# Designing a minibinder along a strand of an acyl-CoA thioesterase

A phenylalanine marked one end of the binding site on this acyl-CoA thioesterase from Methylocella sp. It belonged to a β-strand whose backbone was available for pairing, with a helical surface alongside. All binding outcomes here were predicted from modeled target–binder complexes, and neither structures nor outcomes were measured.

Target sequence: MREKDSDAPEDYAFRTIERIRYADQDPQGHVNNVVFATYLEIGRTQALLPDFLLVENGAAFVVARLSIDFLAEMLWPGEVLIATRVGAVGRSSLQLEQALFQNGRRAARAESVLVLTDKETRRSRAISQAGRDWLAARMTPRAAT

Starting minibinder, 63 residues: SLTIAEKLKAGYEKAAKPGDKLLSLEFKNDNGNERATFYYKDKDGKRFRVIFSLDEMEELAKQ

Predicted structure:
Amino acid sequence: MREKDSDAPEDYAFRTIERIRYADQDPQGHVNNVVFATYLEIGRTQALLPDFLLVENGAAFVVARLSIDFLAEMLWPGEVLIATRVGAVGRSSLQLEQALFQNGRRAARAESVLVLTDKETRRSRAISQAGRDWLAARMTPRAAT
Amino acid sequence: SLTIAEKLKAGYEKAAKPGDKLLSLEFKNDNGNERATFYYKDKDGKRFRVIFSLDEMEELAKQ
Repeated sequence: MREKDSDAPEDYAFRTIERIRYADQDPQGHVNNVVFATYLEIGRTQALLPDFLLVENGAAFVVARLSIDFLAEMLWPGEVLIATRVGAVGRSSLQLEQALFQNGRRAARAESVLVLTDKETRRSRAISQAGRDWLAARMTPRAAT
Repeated sequence: SLTIAEKLKAGYEKAAKPGDKLLSLEFKNDNGNERATFYYKDKDGKRFRVIFSLDEMEELAKQ
């Protein structure tokens, strides 16, 4: 039976809802799979910006990796729930775990690795203690499994 | 440059044929060397992948 894994929106600290746009669909009425990446970007942005970047002045996150598993179709009209949580915090990197839900069904699962990068030098920069504290205060308690 | 999603869209539109099902994708940026890999299953259930570099994705986006 399912344990407390990543199947439900409640397992994610950050959640936002977007209305699926007519232009997001292919001619058959399914949301174009690549648009899922746009929804996921919205989720990452809302989870981290602008508040986190105020703590890490002069820096930006660069996406070093993104993977998306496509699990079910989404349909227009309707909404998508974009769920995001912090997975791991490295020295200069941040792993995010995300999912897209429509009508309670998970349509996608994603992971991303972001690297905090100094805007002027373009080199990776360690996440400050203030940044780590900001992230820790907003993490969903990990499942004990 | 603006969005990873726009680059992925260009690659996806070039890679897909009618009947192909996109199972997953992966984007990597190794110090500016960007690549996208699209994993498909064709209409017969056979799995395959298509890989695009940054240059290829930018060219595809221009048409």

The binder's first strand paired with the target's, with L23, L25, F27 and N29 making backbone hydrogen bonds to target F70, I68, L66 and A64, respectively. On the binder's first helix, I4 lay against target V63, A5 against A37 and T38, and K9 and Y12 against V34. Each round tested substitutions in the binder against the baseline, the best design up to that point.

## The paired strands

Round 1 introduced A5V/L22K/E26R/F27M, and the predicted effect was strongly negative. R26 gained a salt bridge to target D69 and hydrogen bonds to S67 and I68, while M27 preserved the pairing with L66. However, V5 shifted from target T38 toward E41, and binder L25 lost contact with target F70. The new polar bonds apparently could not compensate for the other changes.

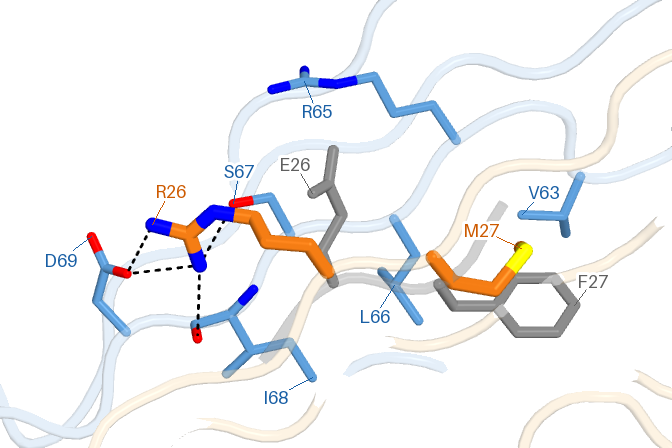
F27M and E26R beside target V63 and R65 through D69, with old side chains gray, new ones orange and target residues blue. Dashes in these pictures mark polar contacts in a single prediction; the description keeps to bonds found in a majority of the models.

In round 2, I4V/A5N/S24D/L25E was predicted to bind far worse, and its placement was uncertain. L25E put a charge where leucine had covered target I68 and F70, and S24D put an acid beside target D69. Either could have been costly.

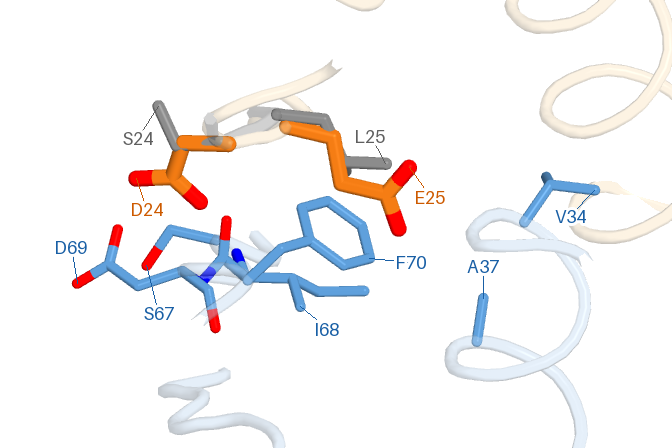
L25E and S24D, overlaid on the earlier pose, near target I68, D69 and F70.

K9R/S24V/E26R/N29D, in round 3, also had a large negative predicted effect. The binder adopted another pose, in which V24 paired with target L66 and R26 with A64, the former partners of binder residues 27 and 29. R9 and D29 found no lasting contact. Backbone groups look alike along a strand, which may have allowed this slip in register.

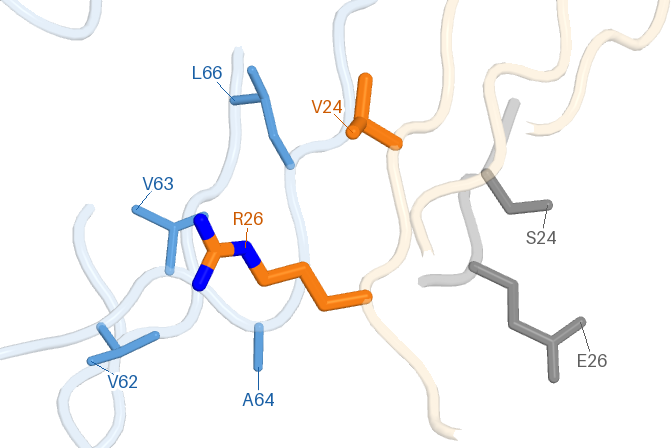
S24V and E26R near target V62, V63, A64 and L66, with the old binder overlaid on the new pose.

Round 4 tested L8Q/L25S/E26R, with much worse predicted binding. S25 still paired with target I68 but no longer covered the I68 and F70 side chains. Q8 only grazed the target, as leucine had, and R26 hydrogen-bonded to target S67. Backbone pairing without hydrophobic cover seemed insufficient.

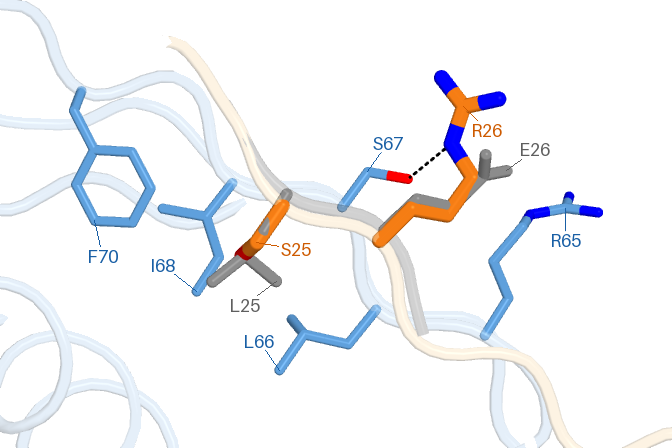
L25S and E26R beside target R65, S67, I68 and F70.

For L8H/L22F/E26R/F27E in round 5, the predicted effect was heavily negative, and no reliable placement emerged. Replacing the ring that had rested on target V63 with a charged glutamate was one plausible cause.

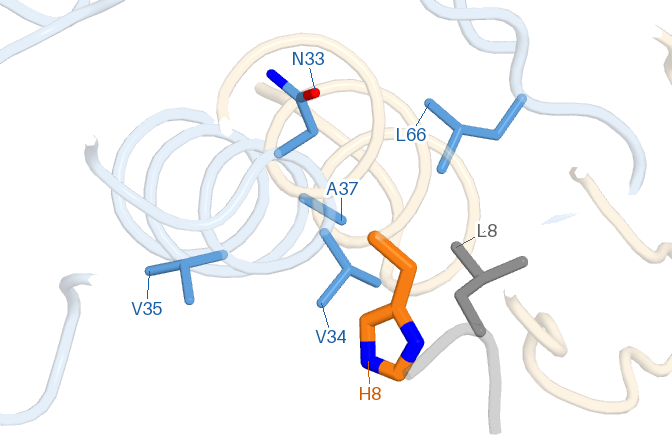
L8H, overlaid on the earlier pose, near target V34, A37 and L66.

Round 6, L8Y/F27W/K28N/N29W, was predicted to bind much worse. Both tryptophans kept their backbone bonds, and W27 spread across target V63 through L66. Yet Y8 made no stable contact, N28 largely gave up target R65, and binder I4 left target V63. The bulkier rings may have displaced the helix.

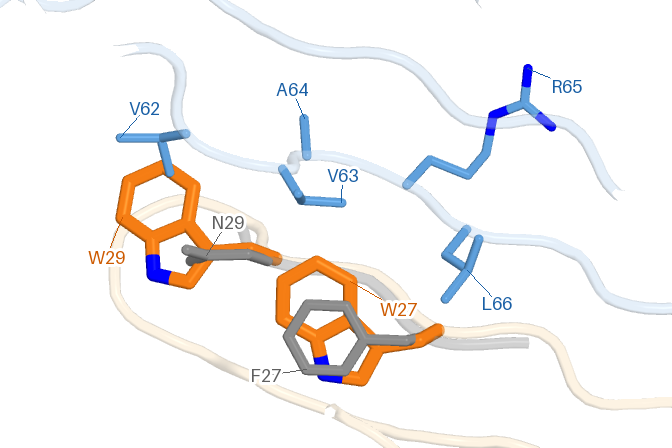
F27W and N29W along target V62 through L66.

## The helix face and the strand beside it

Round 7 brought T3S/I4L/L8F/E34Q, and the predicted effect was positive. Target E41 gained hydrogen bonds from binder S3 and the backbone of L4, which still touched target V63. This suited the chemistry, since a carboxylate can accept hydrogen bonds from the free amides at a helix's start. F8 rested on target L66, which leucine had only brushed, while Q34 stayed off the interface. Binder Y12 also reached target N32, and the L22 backbone bonded to target N33. The helix seemed better seated, though no single substitution could be credited. This design became the baseline.

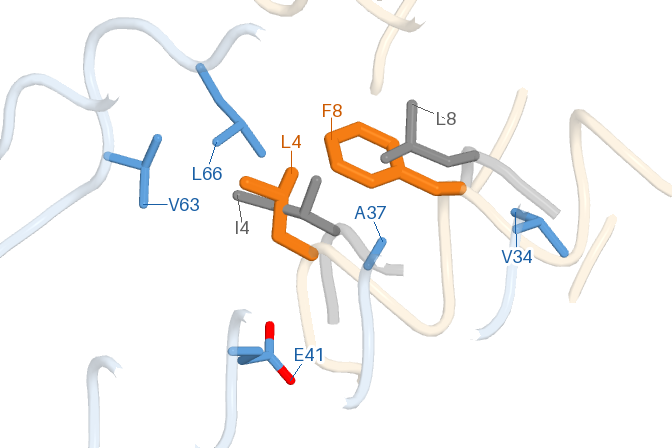
I4L and L8F near target A37, E41, V63 and L66.

With L22H/L25V/F27M in round 8, predicted binding was far worse. V25 and M27 kept their pairing and hydrophobic contacts, but H22 lost leucine's hold on target N33, V34 and F70. Binder S3 and Y12 also let go of target E41 and N32, suggesting that strand changes could unsettle the helix.

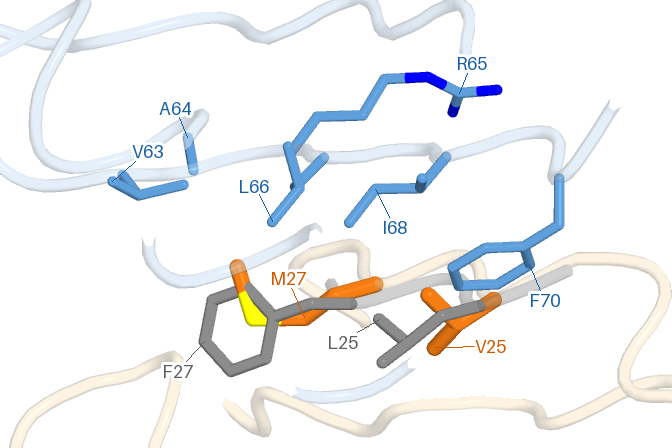
L25V and F27M beside target V63, L66, I68 and F70.

Round 9's K21A/L22A/L23M/E26D was predicted to bind worse. A21 forfeited a salt bridge to target E73, and the smaller A22 lost target V34 and the hydrogen bond to N33. M23 and D26 behaved much like their predecessors, so the first two substitutions were the likelier causes.

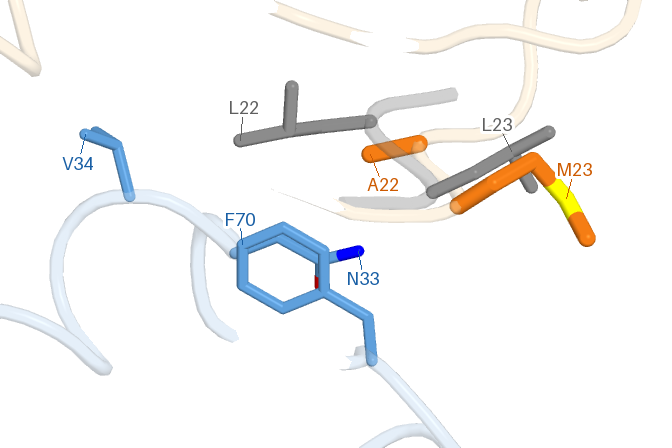
L22A and L23M near target N33, V34 and F70.

The predicted effect of L4I/F8M/F27Y/D30V in round 10 was strongly negative. I4 lacked the backbone bond to target E41, V30 could not maintain the salt bridge to R65, and binder L22 lost its bond to target N33. M8 and Y27 both touched target L66, so the visible losses were polar.

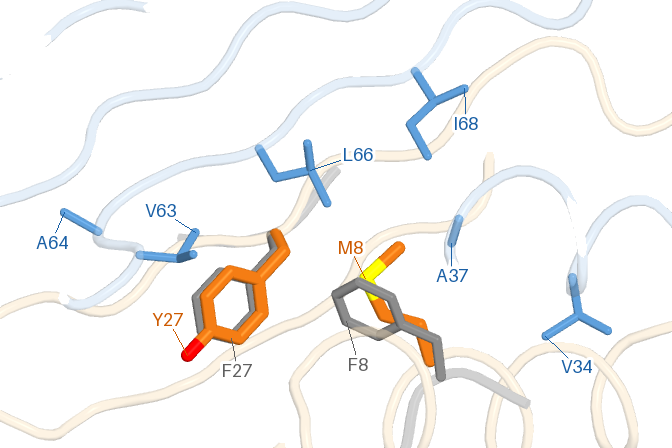
F27Y and F8M near target A37, V63 and L66.

Round 11 combined A5Y/L23S/L25V, which was predicted to bind far worse. Alanine had fitted closely against target A37, T38 and E41, whereas tyrosine touched V34 instead. S23 and V25 stayed paired, but binder F8 moved from target L66 to A37, and S3 lost its bond to E41. The large ring at position 5 probably pushed the helix aside.

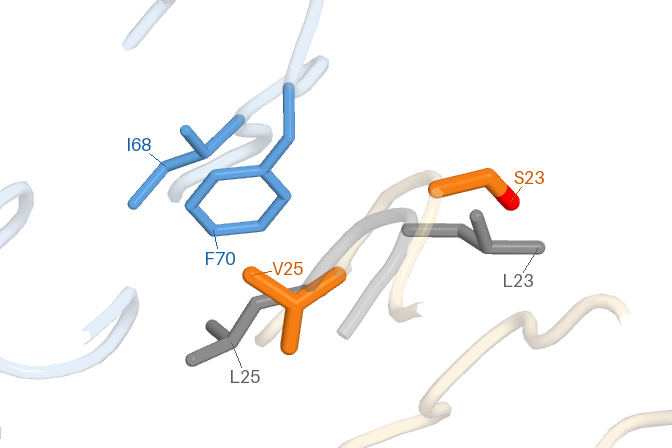
L25V and L23S beside target I68 and F70.

## The hydrophobic stretch from V63 to F70

In round 12, L22N/S24K/L25S/N29E had a large negative predicted effect and left the pose unresolved. Both leucines that had contacted target F70 became polar, plausibly removing a hydrophobic anchor.

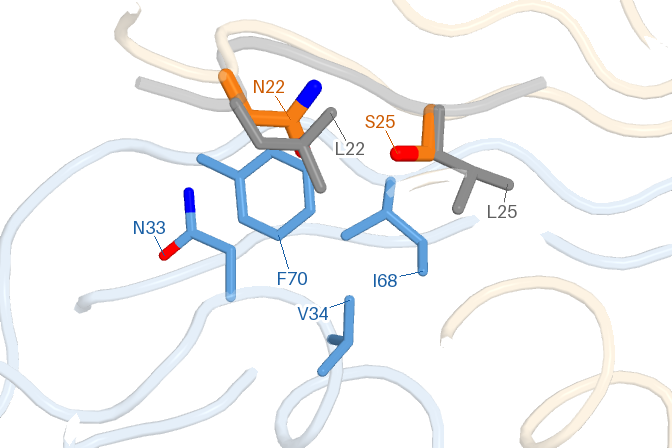
L25S and L22N near target N33, V34, I68 and F70.

Round 13, F8Y/S24A/E26D/F27Y, was likewise predicted to bind much worse. Y8 added contact with target A37, D26 bonded to S67, and Y27 spread over V63 through L66. Meanwhile binder S3, L4 and Y12 lost their respective contacts with target E41, V63 and N32. The added hydroxyl at position 8 may have fitted poorly beneath the helix.

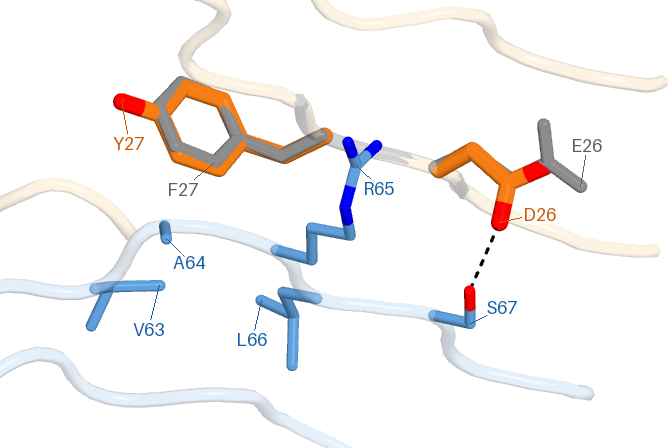
F27Y and E26D along target V63 through S67.

Y12K/F27Y/Y39F left predicted binding about unchanged in round 14. K12 hydrogen-bonded to target N32 and still touched V34, Y27 lay on V63 and L66, and F39 was off the interface. Binder S3 and L22 lost their bonds to target E41 and N33, so neither bond seemed indispensable. The baseline stayed.

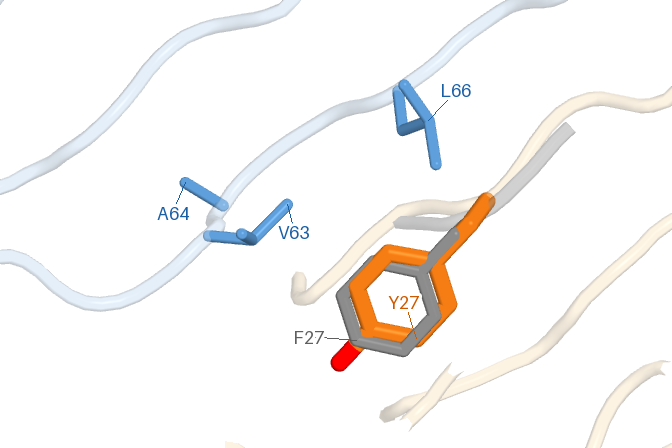
F27Y beside target V63, A64 and L66.

For round 15's L22Y/S24M/F27V, the prediction was far worse binding, with no dependable pose. Tyrosine may have crowded the space leucine filled among target N33, V34 and F70, while valine offered less surface to cover V63.

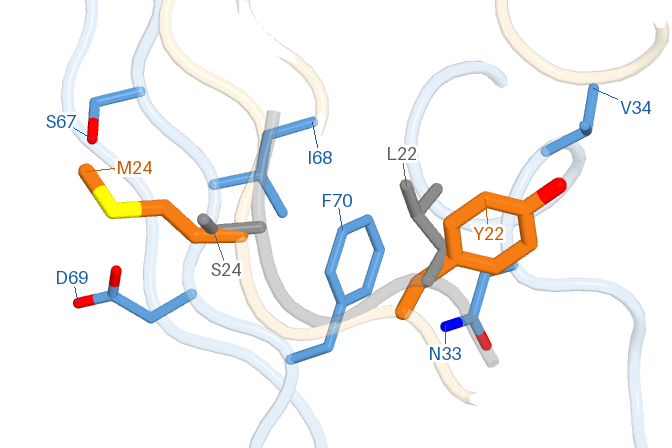
L22Y and S24M near target N33, V34, D69 and F70.

## The surroundings of E41 and R65

Round 16 tested A5K/L22F/K28A/N29K, and the predicted effect was sharply negative. K5 formed a salt bridge with target E41, and A28 removed a positive charge near R65. However, K5 lost target A37, F22 lost V34 and the bond to N33, and K29 no longer paired with A64. Favorable charges apparently did not make up for poorer fit.

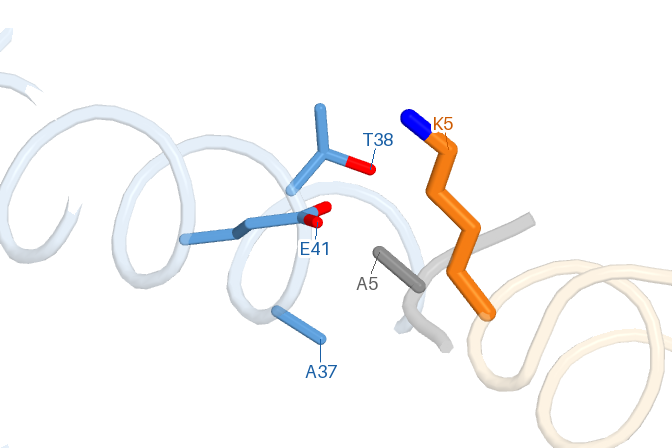
A5K beside target A37, T38 and E41.

L4F/F27Y/K28V/K62R was predicted to bind worse in round 17. F4 lost leucine's contacts with target E41 and V63, binder S3 lost its bond to E41, and A5 lifted off target A37 and T38. Y27 stayed paired, V28 removed the charge near target R65, and R62 made no lasting contact. The ring at position 4 may have been too bulky.

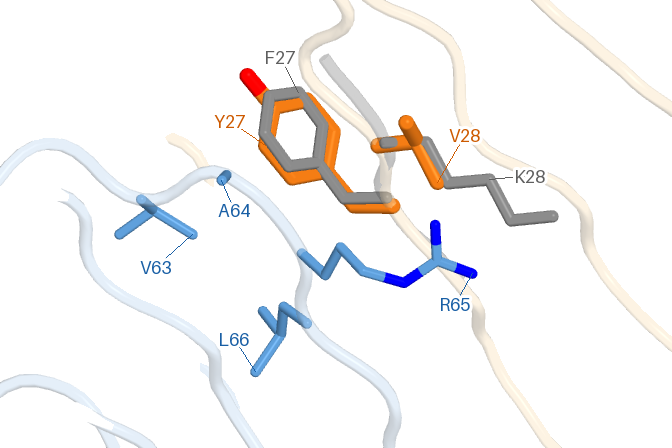
F27Y and K28V along target V63 through L66.

Round 18 introduced F8W/L25F/E26N/N29V, with far worse predicted binding. W8 and F25 each touched more of the target, meeting at L66, while N26 and V29 changed little. Binder A5 nevertheless lost target A37 and T38, and S3 lost E41, as though the larger rings had propped the helix away.

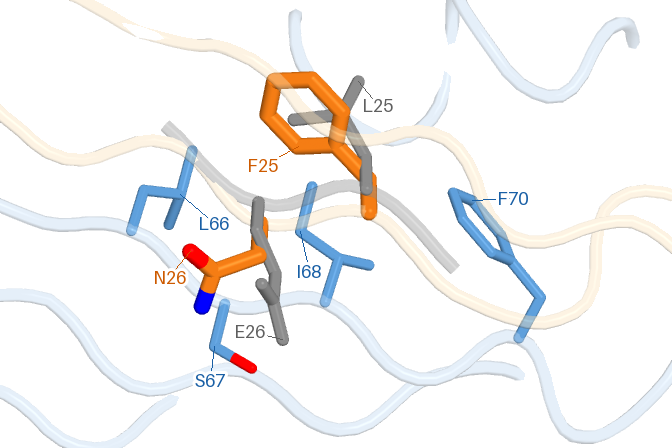
L25F and E26N beside target L66, S67, I68 and F70.

In round 19, F27Y/Y40F/K46E was predicted to bind better. Like phenylalanine, Y27 rested on target V63 and paired with L66. F40 and E46, on the binder's second and third strands, had no sustained target contact. The contacts did not explain the gain, and F27Y was never tested alone. All three substitutions were carried forward.

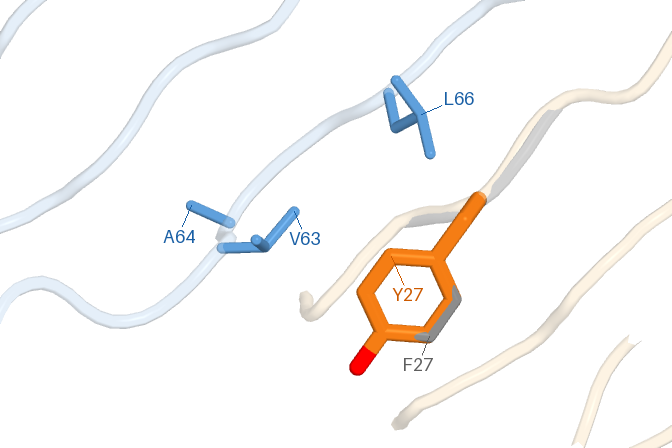
F27Y near target V63, A64 and L66.

## The whole interface

The best design overall came from round 19 and carried T3S/I4L/L8F/F27Y/E34Q/Y40F/K46E. It was predicted to bind far better than the starting design, with a confidently modeled interface.

Final sequence: SLSLAEKFKAGYEKAAKPGDKLLSLEYKNDNGNQRATFYFKDKDGERFRVIFSLDEMEELAKQ

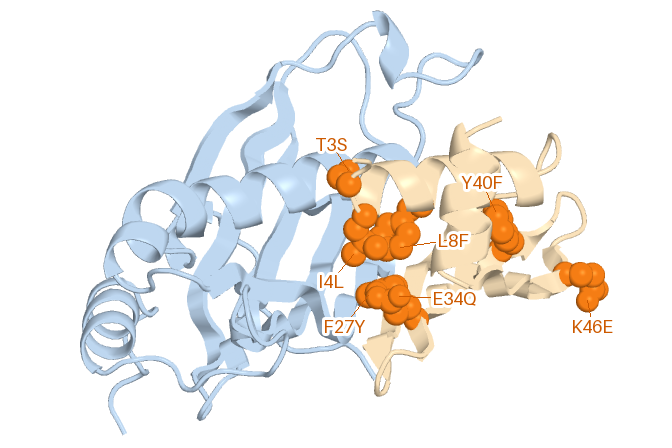
The final complex, with the target pale blue, the binder pale orange and side chains that differ from the start as orange spheres.

The predictions favored a binder strand paired through positions 23, 25, 27 and 29 with target F70, I68, L66 and A64. Leucines at 22 and 25 covered target F70, and phenylalanine or tyrosine at 27 covered V63. Binder D30 supplied a salt bridge to target R65, as K21 had to E73 in the round 7 design.

On the binder's helix, the predictions favored serine at 3 and leucine at 4 next to target E41, a small alanine at 5 against A37 and T38, and phenylalanine at 8 on L66. Binder K9 and Y12 covered target V34, and a design with lysine at 12 fared about as well as its baseline.

Because substitutions always came in groups, the cautions applied to combinations. Every design that replaced A5, L22 or L25 was predicted to bind worse, as was every design with arginine at 26 or a non-aromatic residue at 27. Overall, the predictions favored keeping the hydrophobic stretch covered and avoiding extra bulk that could lift the helix, even when it offered a new contact.